Mutating a nanobody against a Pseudomonas DUF3969 protein

The target was a DUF3969 family protein from Pseudomonas. The site was an almost entirely helical surface, where aliphatic side chains lay among lysines and histidines.

Target sequence: MKMICVPLTLEAMRLLDINDCPDSLLETIHLTDEDYKKLLISGAVETINNTLGKIIDDYEDESINTNEDLIKALAIFKDHLTPENSSIMKKLIHLNTIAIKNHTGLFFFF

Starting nanobody (VHH): QVQLQESGGGLVQPGGSLRLSCAASGSITNVLLVGWYRQTPGNQRELVATILSDGSTFYADSLKGRFTISRENAENTVYLQMNSLKPEDTAIYYCKYLLDGGDFWDDDYWGQGTQVTVSS

Predicted complex (target, then binder):
Amino acid sequence: MKMICVPLTLEAMRLLDINDCPDSLLETIHLTDEDYKKLLISGAVETINNTLGKIIDDYEDESINTNEDLIKALAIFKDHLTPENSSIMKKLIHLNTIAIKNHTGLFFFF
Amino acid sequence: QVQLQESGGGLVQPGGSLRLSCAASGSITNVLLVGWYRQTPGNQRELVATILSDGSTFYADSLKGRFTISRENAENTVYLQMNSLKPEDTAIYYCKYLLDGGDFWDDDYWGQGTQVTVSS
């Protein structure tokens, strides 16, 4: 099961780094196979990887957790929003804003 | 609708200081952050500094220590204090308000820019 989550506090982010974070301290979206395909087809993940030097893929976990990178990621998600992908992309945009507000990050578990 | 007016740019010698202002008029609700960006010819706008609604500030790594972003509470004005200016800081400086409401407002929340020129 593929998911993207945001720790709701800095302590939750530390707990997540050691695989010891309770689910109640995370905001999570679980991706269906269809949502994952729409996300990849959008080009947003490829653009984030190229622009931010990330390796978001289905082999390893990855995160975006600095203010500058989160702001860049937010712009990228918005640039790749289409009517066809809007349900998943709007959820990602929402998680991205939560990460910015809480000074935490987006964590990708693909 | 939000209208943004940047001011405070100009010509300054290396080592000098400038204070940029971004005044917002109109109804503003649910601000996520205000950012200062700069742009040189042939390049994309780069983020310089941000201030979040909770007052937290962040700076591009190369500019840490020389620039300070701040906000006057109740006045809808965000400042960028620029000290120890270098020729490399020559650019058009833009402010942008980002709102927390699901959809972002794009070009309506950018200012028109203010030129900063650092030259002897």

Every structure here was predicted, and every verdict on binding was computed from those models, with nothing measured. Numbering is sequential along each chain and follows no antibody scheme.

In the starting model, the binder's CDR1 laid L32 against target T97, I100 and K101, and L33 against I71. Framework L47 met target E68 and I71. In CDR2, L52 covered target I100, T50 hydrogen-bonded to N67, and D54 and S56 to H103. CDR3 reached target K101 and K78. Each mutant was made from the best design so far, called the parent, and compared with it.

What F58Q with D103S did was sharply reduce predicted binding. Binder F58, in CDR2, had rested against target N67 and H103, while D103, in CDR3, only grazed target K78 and K90. The mutant had no reliable pose. Trading a ring for a flexible amide may have cost packing, but the mutations could not be judged separately.

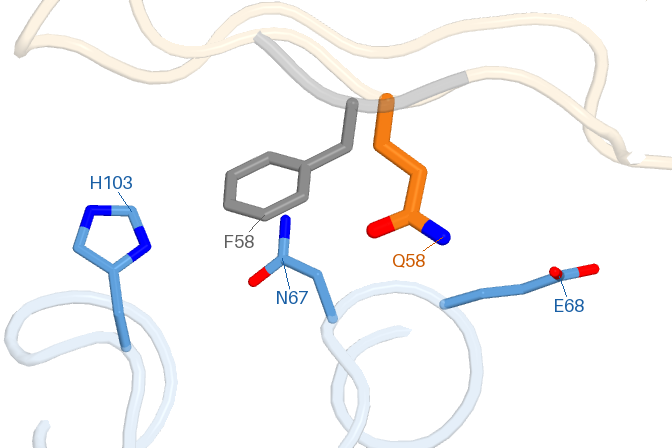
F58Q beside target N67, E68 and H103, with the old side chain gray, the new one orange and target residues blue. The close-ups each come from a single predicted structure, whose polar contacts are dashed; the text goes by what most predictions agree on, which may be fewer bonds.

Judged against the parent, F58L with D100S conferred much weaker predicted binding. Leucine kept position 58 hydrophobic but lacked the flat ring, and serine removed the charge that CDR3 residue D100 had paired with target K101. Either loss could have mattered, and the model was too uncertain to show new contacts.

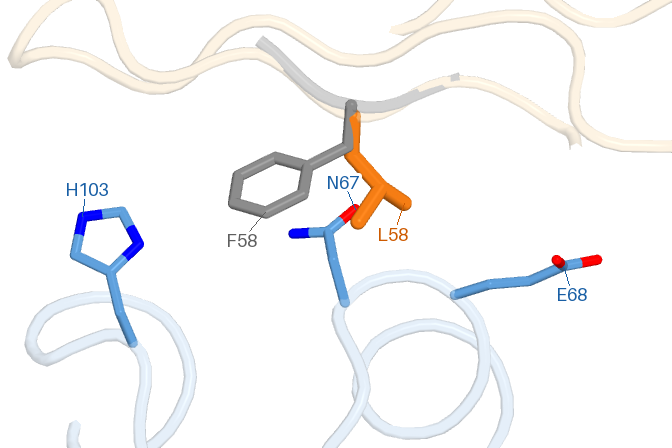
F58L, overlaid on the parent's pose, near target N67, E68 and H103.

Carrying L33P, the binder was predicted to engage the target far less readily. The leucine had covered target I71, and with proline no convincing complex emerged. Proline has less reach and constrains the backbone, so it may have both removed that hydrophobic contact and distorted CDR1.

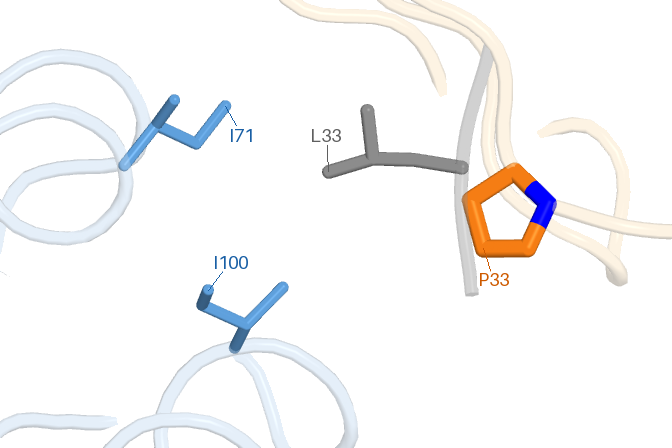
L33P, overlaid on the parent's pose, with target I71 and I100.

Incorporating V34M and F58Y greatly reduced computed affinity. Binder V34, in CDR1, had made no consistent contact with the target, and tyrosine merely added a hydroxyl to the ring lying on target N67 and H103. The mutant could not be placed with confidence, and the contacts did not explain the drop.

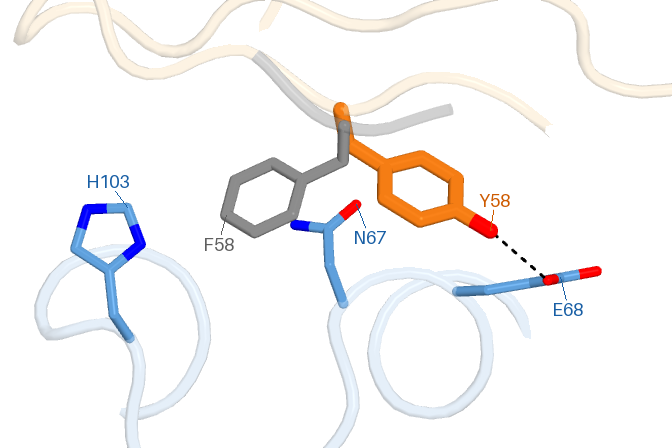
F58Y alongside target N67, E68 and H103.

What F58Y did together with G102L was leave predicted binding about as it was. The tyrosine stayed against target N67 but no longer H103, and the new CDR3 leucine brushed target K90, where glycine had made no lasting contact. Since tyrosine was tolerated here, V34M became the likelier culprit in the previous mutant, perhaps by disturbing the nanobody's own packing. The starting design remained the parent.

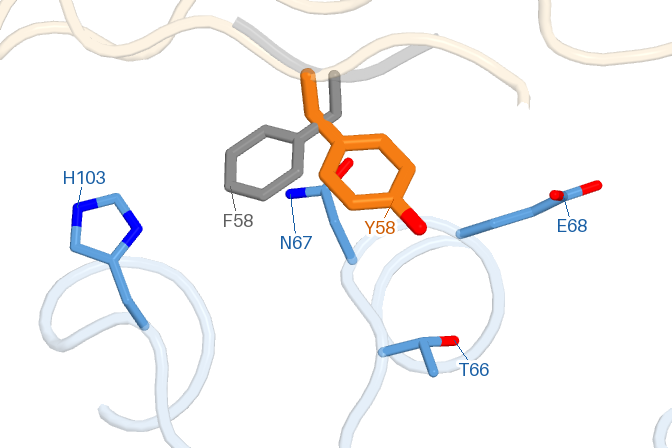
F58Y with target T66, N67, E68 and H103.

Against that parent, G101D with F104W, both in CDR3, conferred essentially no change in modelled binding. Binder position 101 had no regular partner before or after. At 104, the phenylalanine had leaned on target K78, whereas tryptophan lay on I93 and T97, possibly an even trade. Neither mutation was kept.

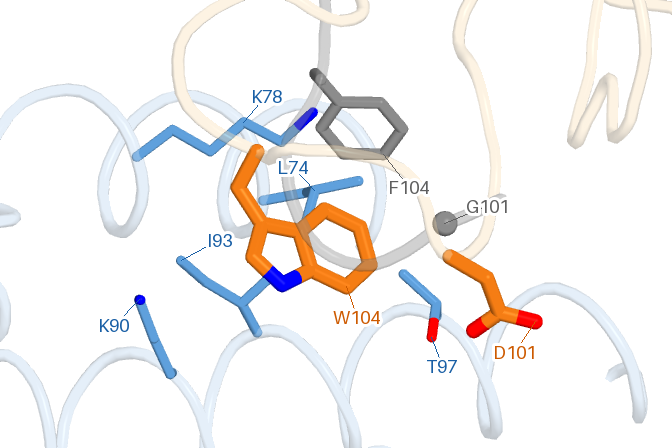
F104W and G101D with target L74, K78, K90, I93 and T97.

With F104Y and D106Y, the binder was expected to bind more readily. The ring at 104 moved from target K78 to K90 and H94. Farther along CDR3, an aspartate with no settled partner became a tyrosine lying against target L74 and K78, with a backbone hydrogen bond to K78. Binder W105 also gained packing on target K78 and I93, while L47 lost its packing on I71, and D100 on K101. Aromatic rings suit both aliphatic residues and the hydrocarbon stems of lysines, so broader CDR3 coverage probably outweighed the losses. This mutant became the parent.

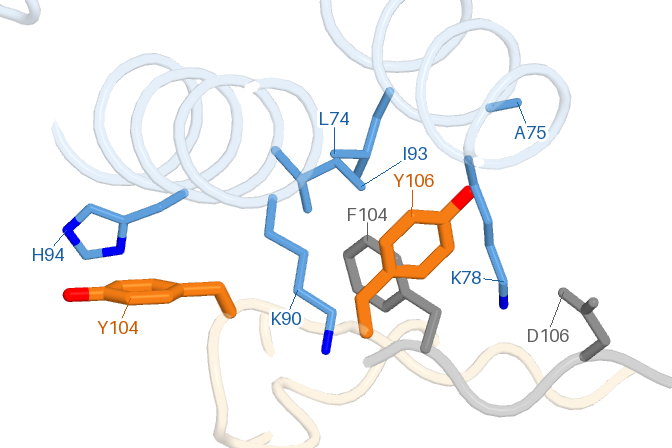
F104Y and D106Y near target L74, K78, K90, I93 and H94, with the old binder overlaid on the new pose.

Introducing T50R and Y106I cut predicted affinity steeply. Binder T50 had fitted against target I71 while bonding to N67, a spot where a long, charged arginine might not fit. Isoleucine removed the ring that had covered target L74 and K78. There was no dependable pose to distinguish these explanations.

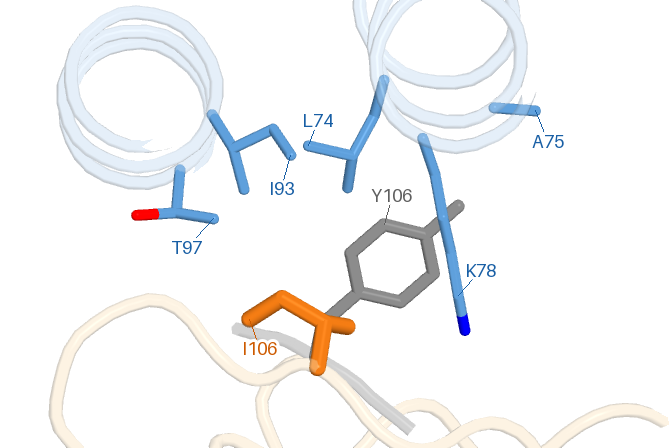
Y106I, overlaid on the parent's pose, with target L74, A75, K78, I93 and T97.

The effect of D54R with F58W, basically, was a large loss of computed binding. Binder D54 had hydrogen-bonded to target H103, and F58 had lain against H103 and N67. Charge reversal and a bulkier ring may each have disrupted this corner, though the model settled on no clear arrangement.

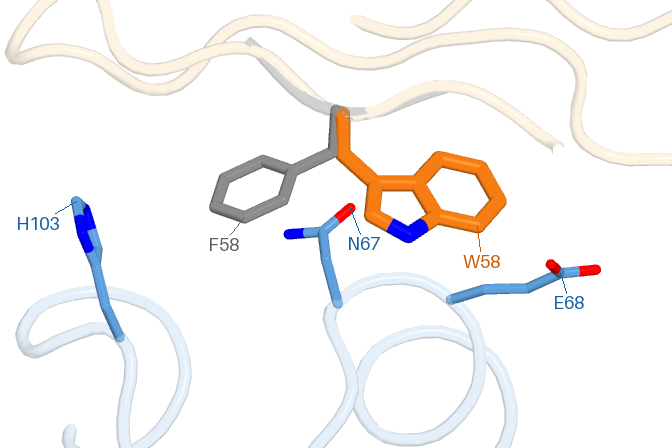
F58W, overlaid on the parent's pose, beside target N67, E68 and H103.

Compared with the parent, V34I with W105D conferred improved predicted binding. Position 34 still made no consistent target contact. Binder W105 had covered target K78, L81 and I93, and the aspartate instead formed a salt bridge with K90. Binder Y106 left target L74 and gained packing and a hydrogen bond at H94, and L47 regained target I71. Meanwhile L32 lost target I100, and D100 lost its bridge to K101. Charge pairing and a reseated tyrosine plausibly explained the gain, although an internal contribution from I34 could not be excluded. Both mutations were carried forward.

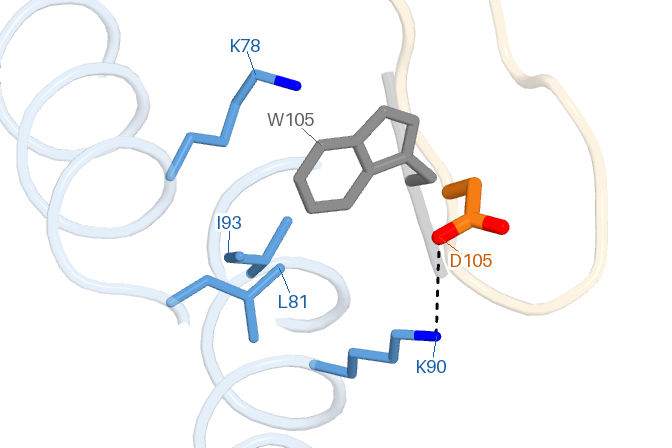
W105D among target K78, L81, K90 and I93.

Bearing Y106Q alone, the binder was predicted to bind far less readily. The tyrosine had lain across target I93, H94 and T97, hydrogen-bonding to H94 and T97 and making a backbone bond with K78. Glutamine held none of these contacts, and binder D105 lost its bridge to target K90, though D100 regained K101. A polar side chain without the ring apparently could not anchor CDR3.

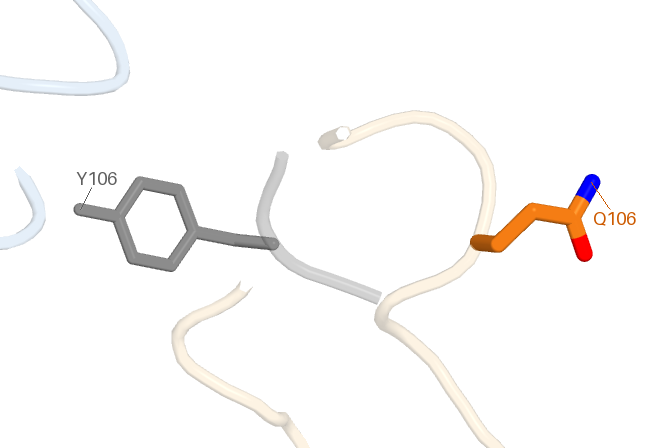
Y106Q, with the old binder overlaid on the new pose and no target residue near enough to draw.

Incorporating L32I boosted computed affinity. Isoleucine sat against target T97 and K101 just as leucine had, and binder Y106 lost its hydrogen bond to T97, so the contacts did not account for the gain. Branching nearer the backbone may have steadied CDR1. This mutant became the parent.

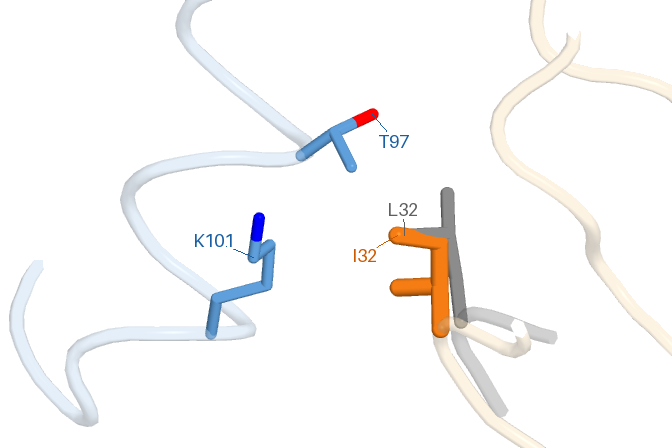
L32I against target T97 and K101.

What Y104G and D107G did was reduce predicted binding. Binder Y104 had spread over target K90, K91 and H94, whereas glycine only skimmed K90 and I93. Position 107 had a glancing contact with target K78 either way. Losing the ring seemed the likelier cause, but the added glycines could also have loosened CDR3.

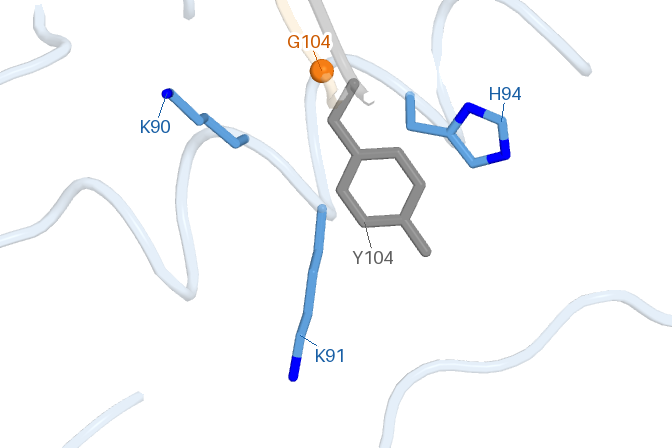
Y104G with target K90, K91 and H94.

Set against the parent, D54T with Y106F conferred greatly diminished binding in the prediction. Threonine replaced the carboxylate at the position bonded to target H103, and phenylalanine removed the hydroxyl from the residue bonded to target H94. Either histidine interaction might have been important, but no trustworthy pose was available to check.

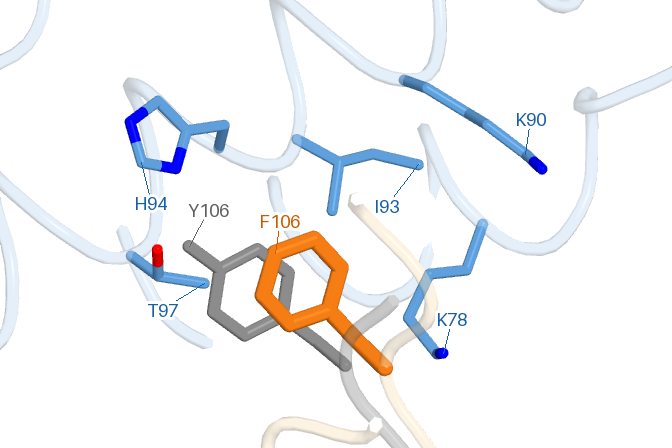
Y106F among target K78, K90, I93, H94 and T97.

With I32F and T57A, the binder was expected to bind less readily. The phenylalanine kept target T97 but exchanged K101 for I100, and CDR2 position 57 had no stable target contact in either form. Binder L33 came off target I71 and I100, and D54 lost its bond to H103, although Y106 recovered its bond to T97. The larger ring may have displaced its neighbours.

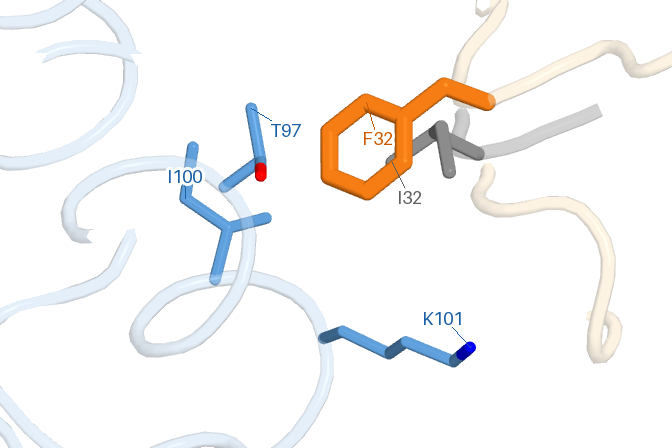
I32F beside target T97, I100 and K101.

Introducing Y104V and D108S reduced predicted affinity severely. Valine replaced the ring that had covered target K90, K91 and H94, and serine removed the salt bridge between CDR3 residue D108 and target K78. The model could not position this mutant reliably, and either loss may have been enough.

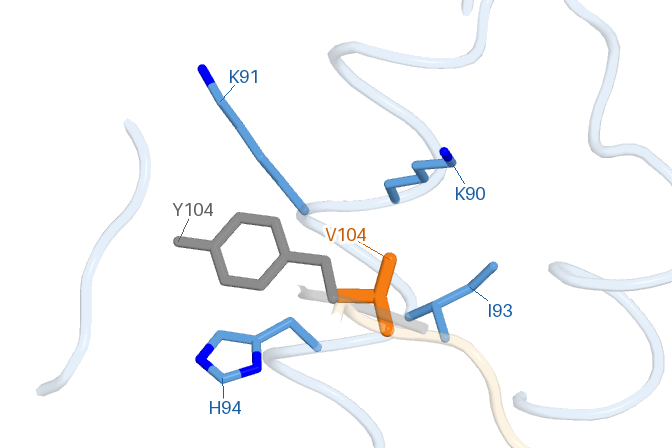
Y104V with target K90, K91, I93 and H94.

What I32F with Y106F did was lower modelled affinity a great deal. Binder F32 added target I100 to T97 and K101. F106 kept target I93, T97 and the backbone bond with K78, and picked up L74, but lost H94 entirely. Binder D103 gained a salt bridge to target K90 and Y104 reached I93, yet L33 lost I100, L47 lost I71 and D54 lost H103. Crowding at 32 and the missing hydroxyl at 106 could both have contributed.

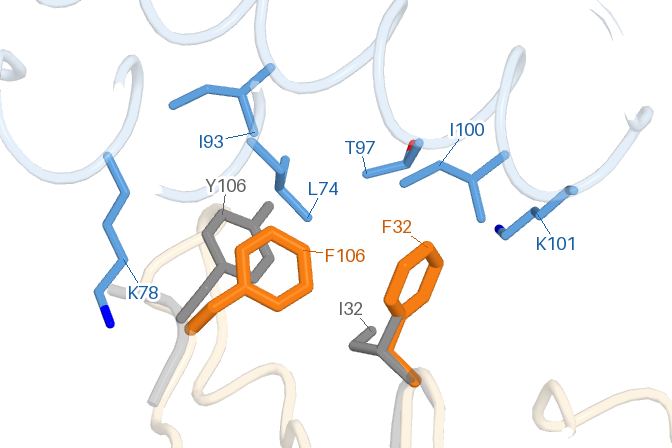
Y106F and I32F near target L74, K78, I93, T97, I100 and K101, with the old binder overlaid on the new pose.

Judged against the parent, D108Q conferred far weaker predicted binding. Glutamine still lay against target K78 but could not form the aspartate's salt bridge. With no other mutation present, this suggested that the charge itself mattered, which also fitted the result with serine at 108.

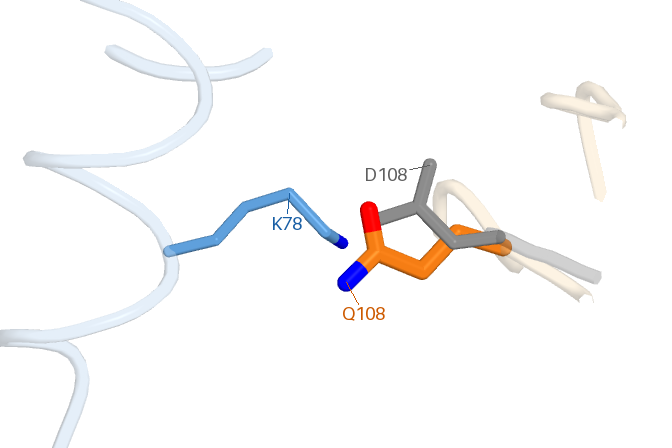
D108Q beside target K78.

The best design overall carried L32I, V34I, F104Y, W105D and D106Y. It was predicted to bind far better than the starting nanobody, and its interface was modelled with confidence.

Final nanobody: QVQLQESGGGLVQPGGSLRLSCAASGSITNVILIGWYRQTPGNQRELVATILSDGSTFYADSLKGRFTISRENAENTVYLQMNSLKPEDTAIYYCKYLLDGGDYDYDDYWGQGTQVTVSS

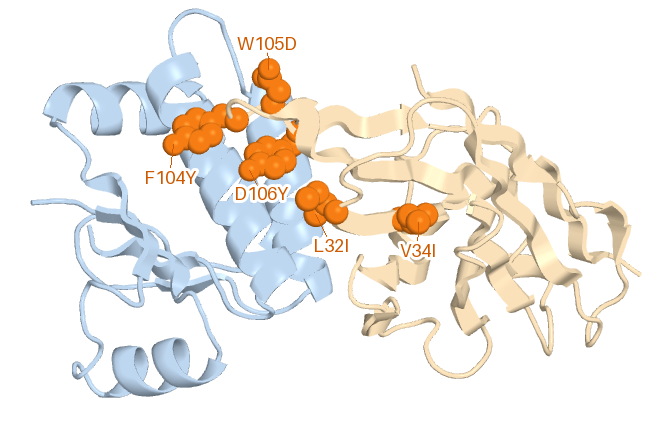
The whole final complex, with the target pale blue, the binder pale orange and the side chains that differ from the start as orange spheres.

For this target, the predictions favoured a CDR3 that offered both rings and negative charge. Binder Y106 covered target I93, H94 and T97 and hydrogen-bonded to H94, while Y104 lay over target K90, K91 and H94. Aspartates at binder 105 and 108 paired with target K90 and K78, respectively. Of these, Y106 and D108 had the firmest support, since each was mutated alone.

Elsewhere the models favoured medium-sized aliphatic side chains, with binder I32 on target T97 and K101, and binder L33, L47 and L52 over the patch formed by target I71 and I100. Short polar residues, binder T50 and D54, bonded to target N67 and H103, and binder F58 rested against both. The predictions argued against proline at 33, a neutral residue at 108 or replacing the tyrosine at 106. Less certainly, because these mutations came in pairs, they also disfavoured phenylalanine at 32, arginine at 50 or 54, and losing the ring at 58 or 104.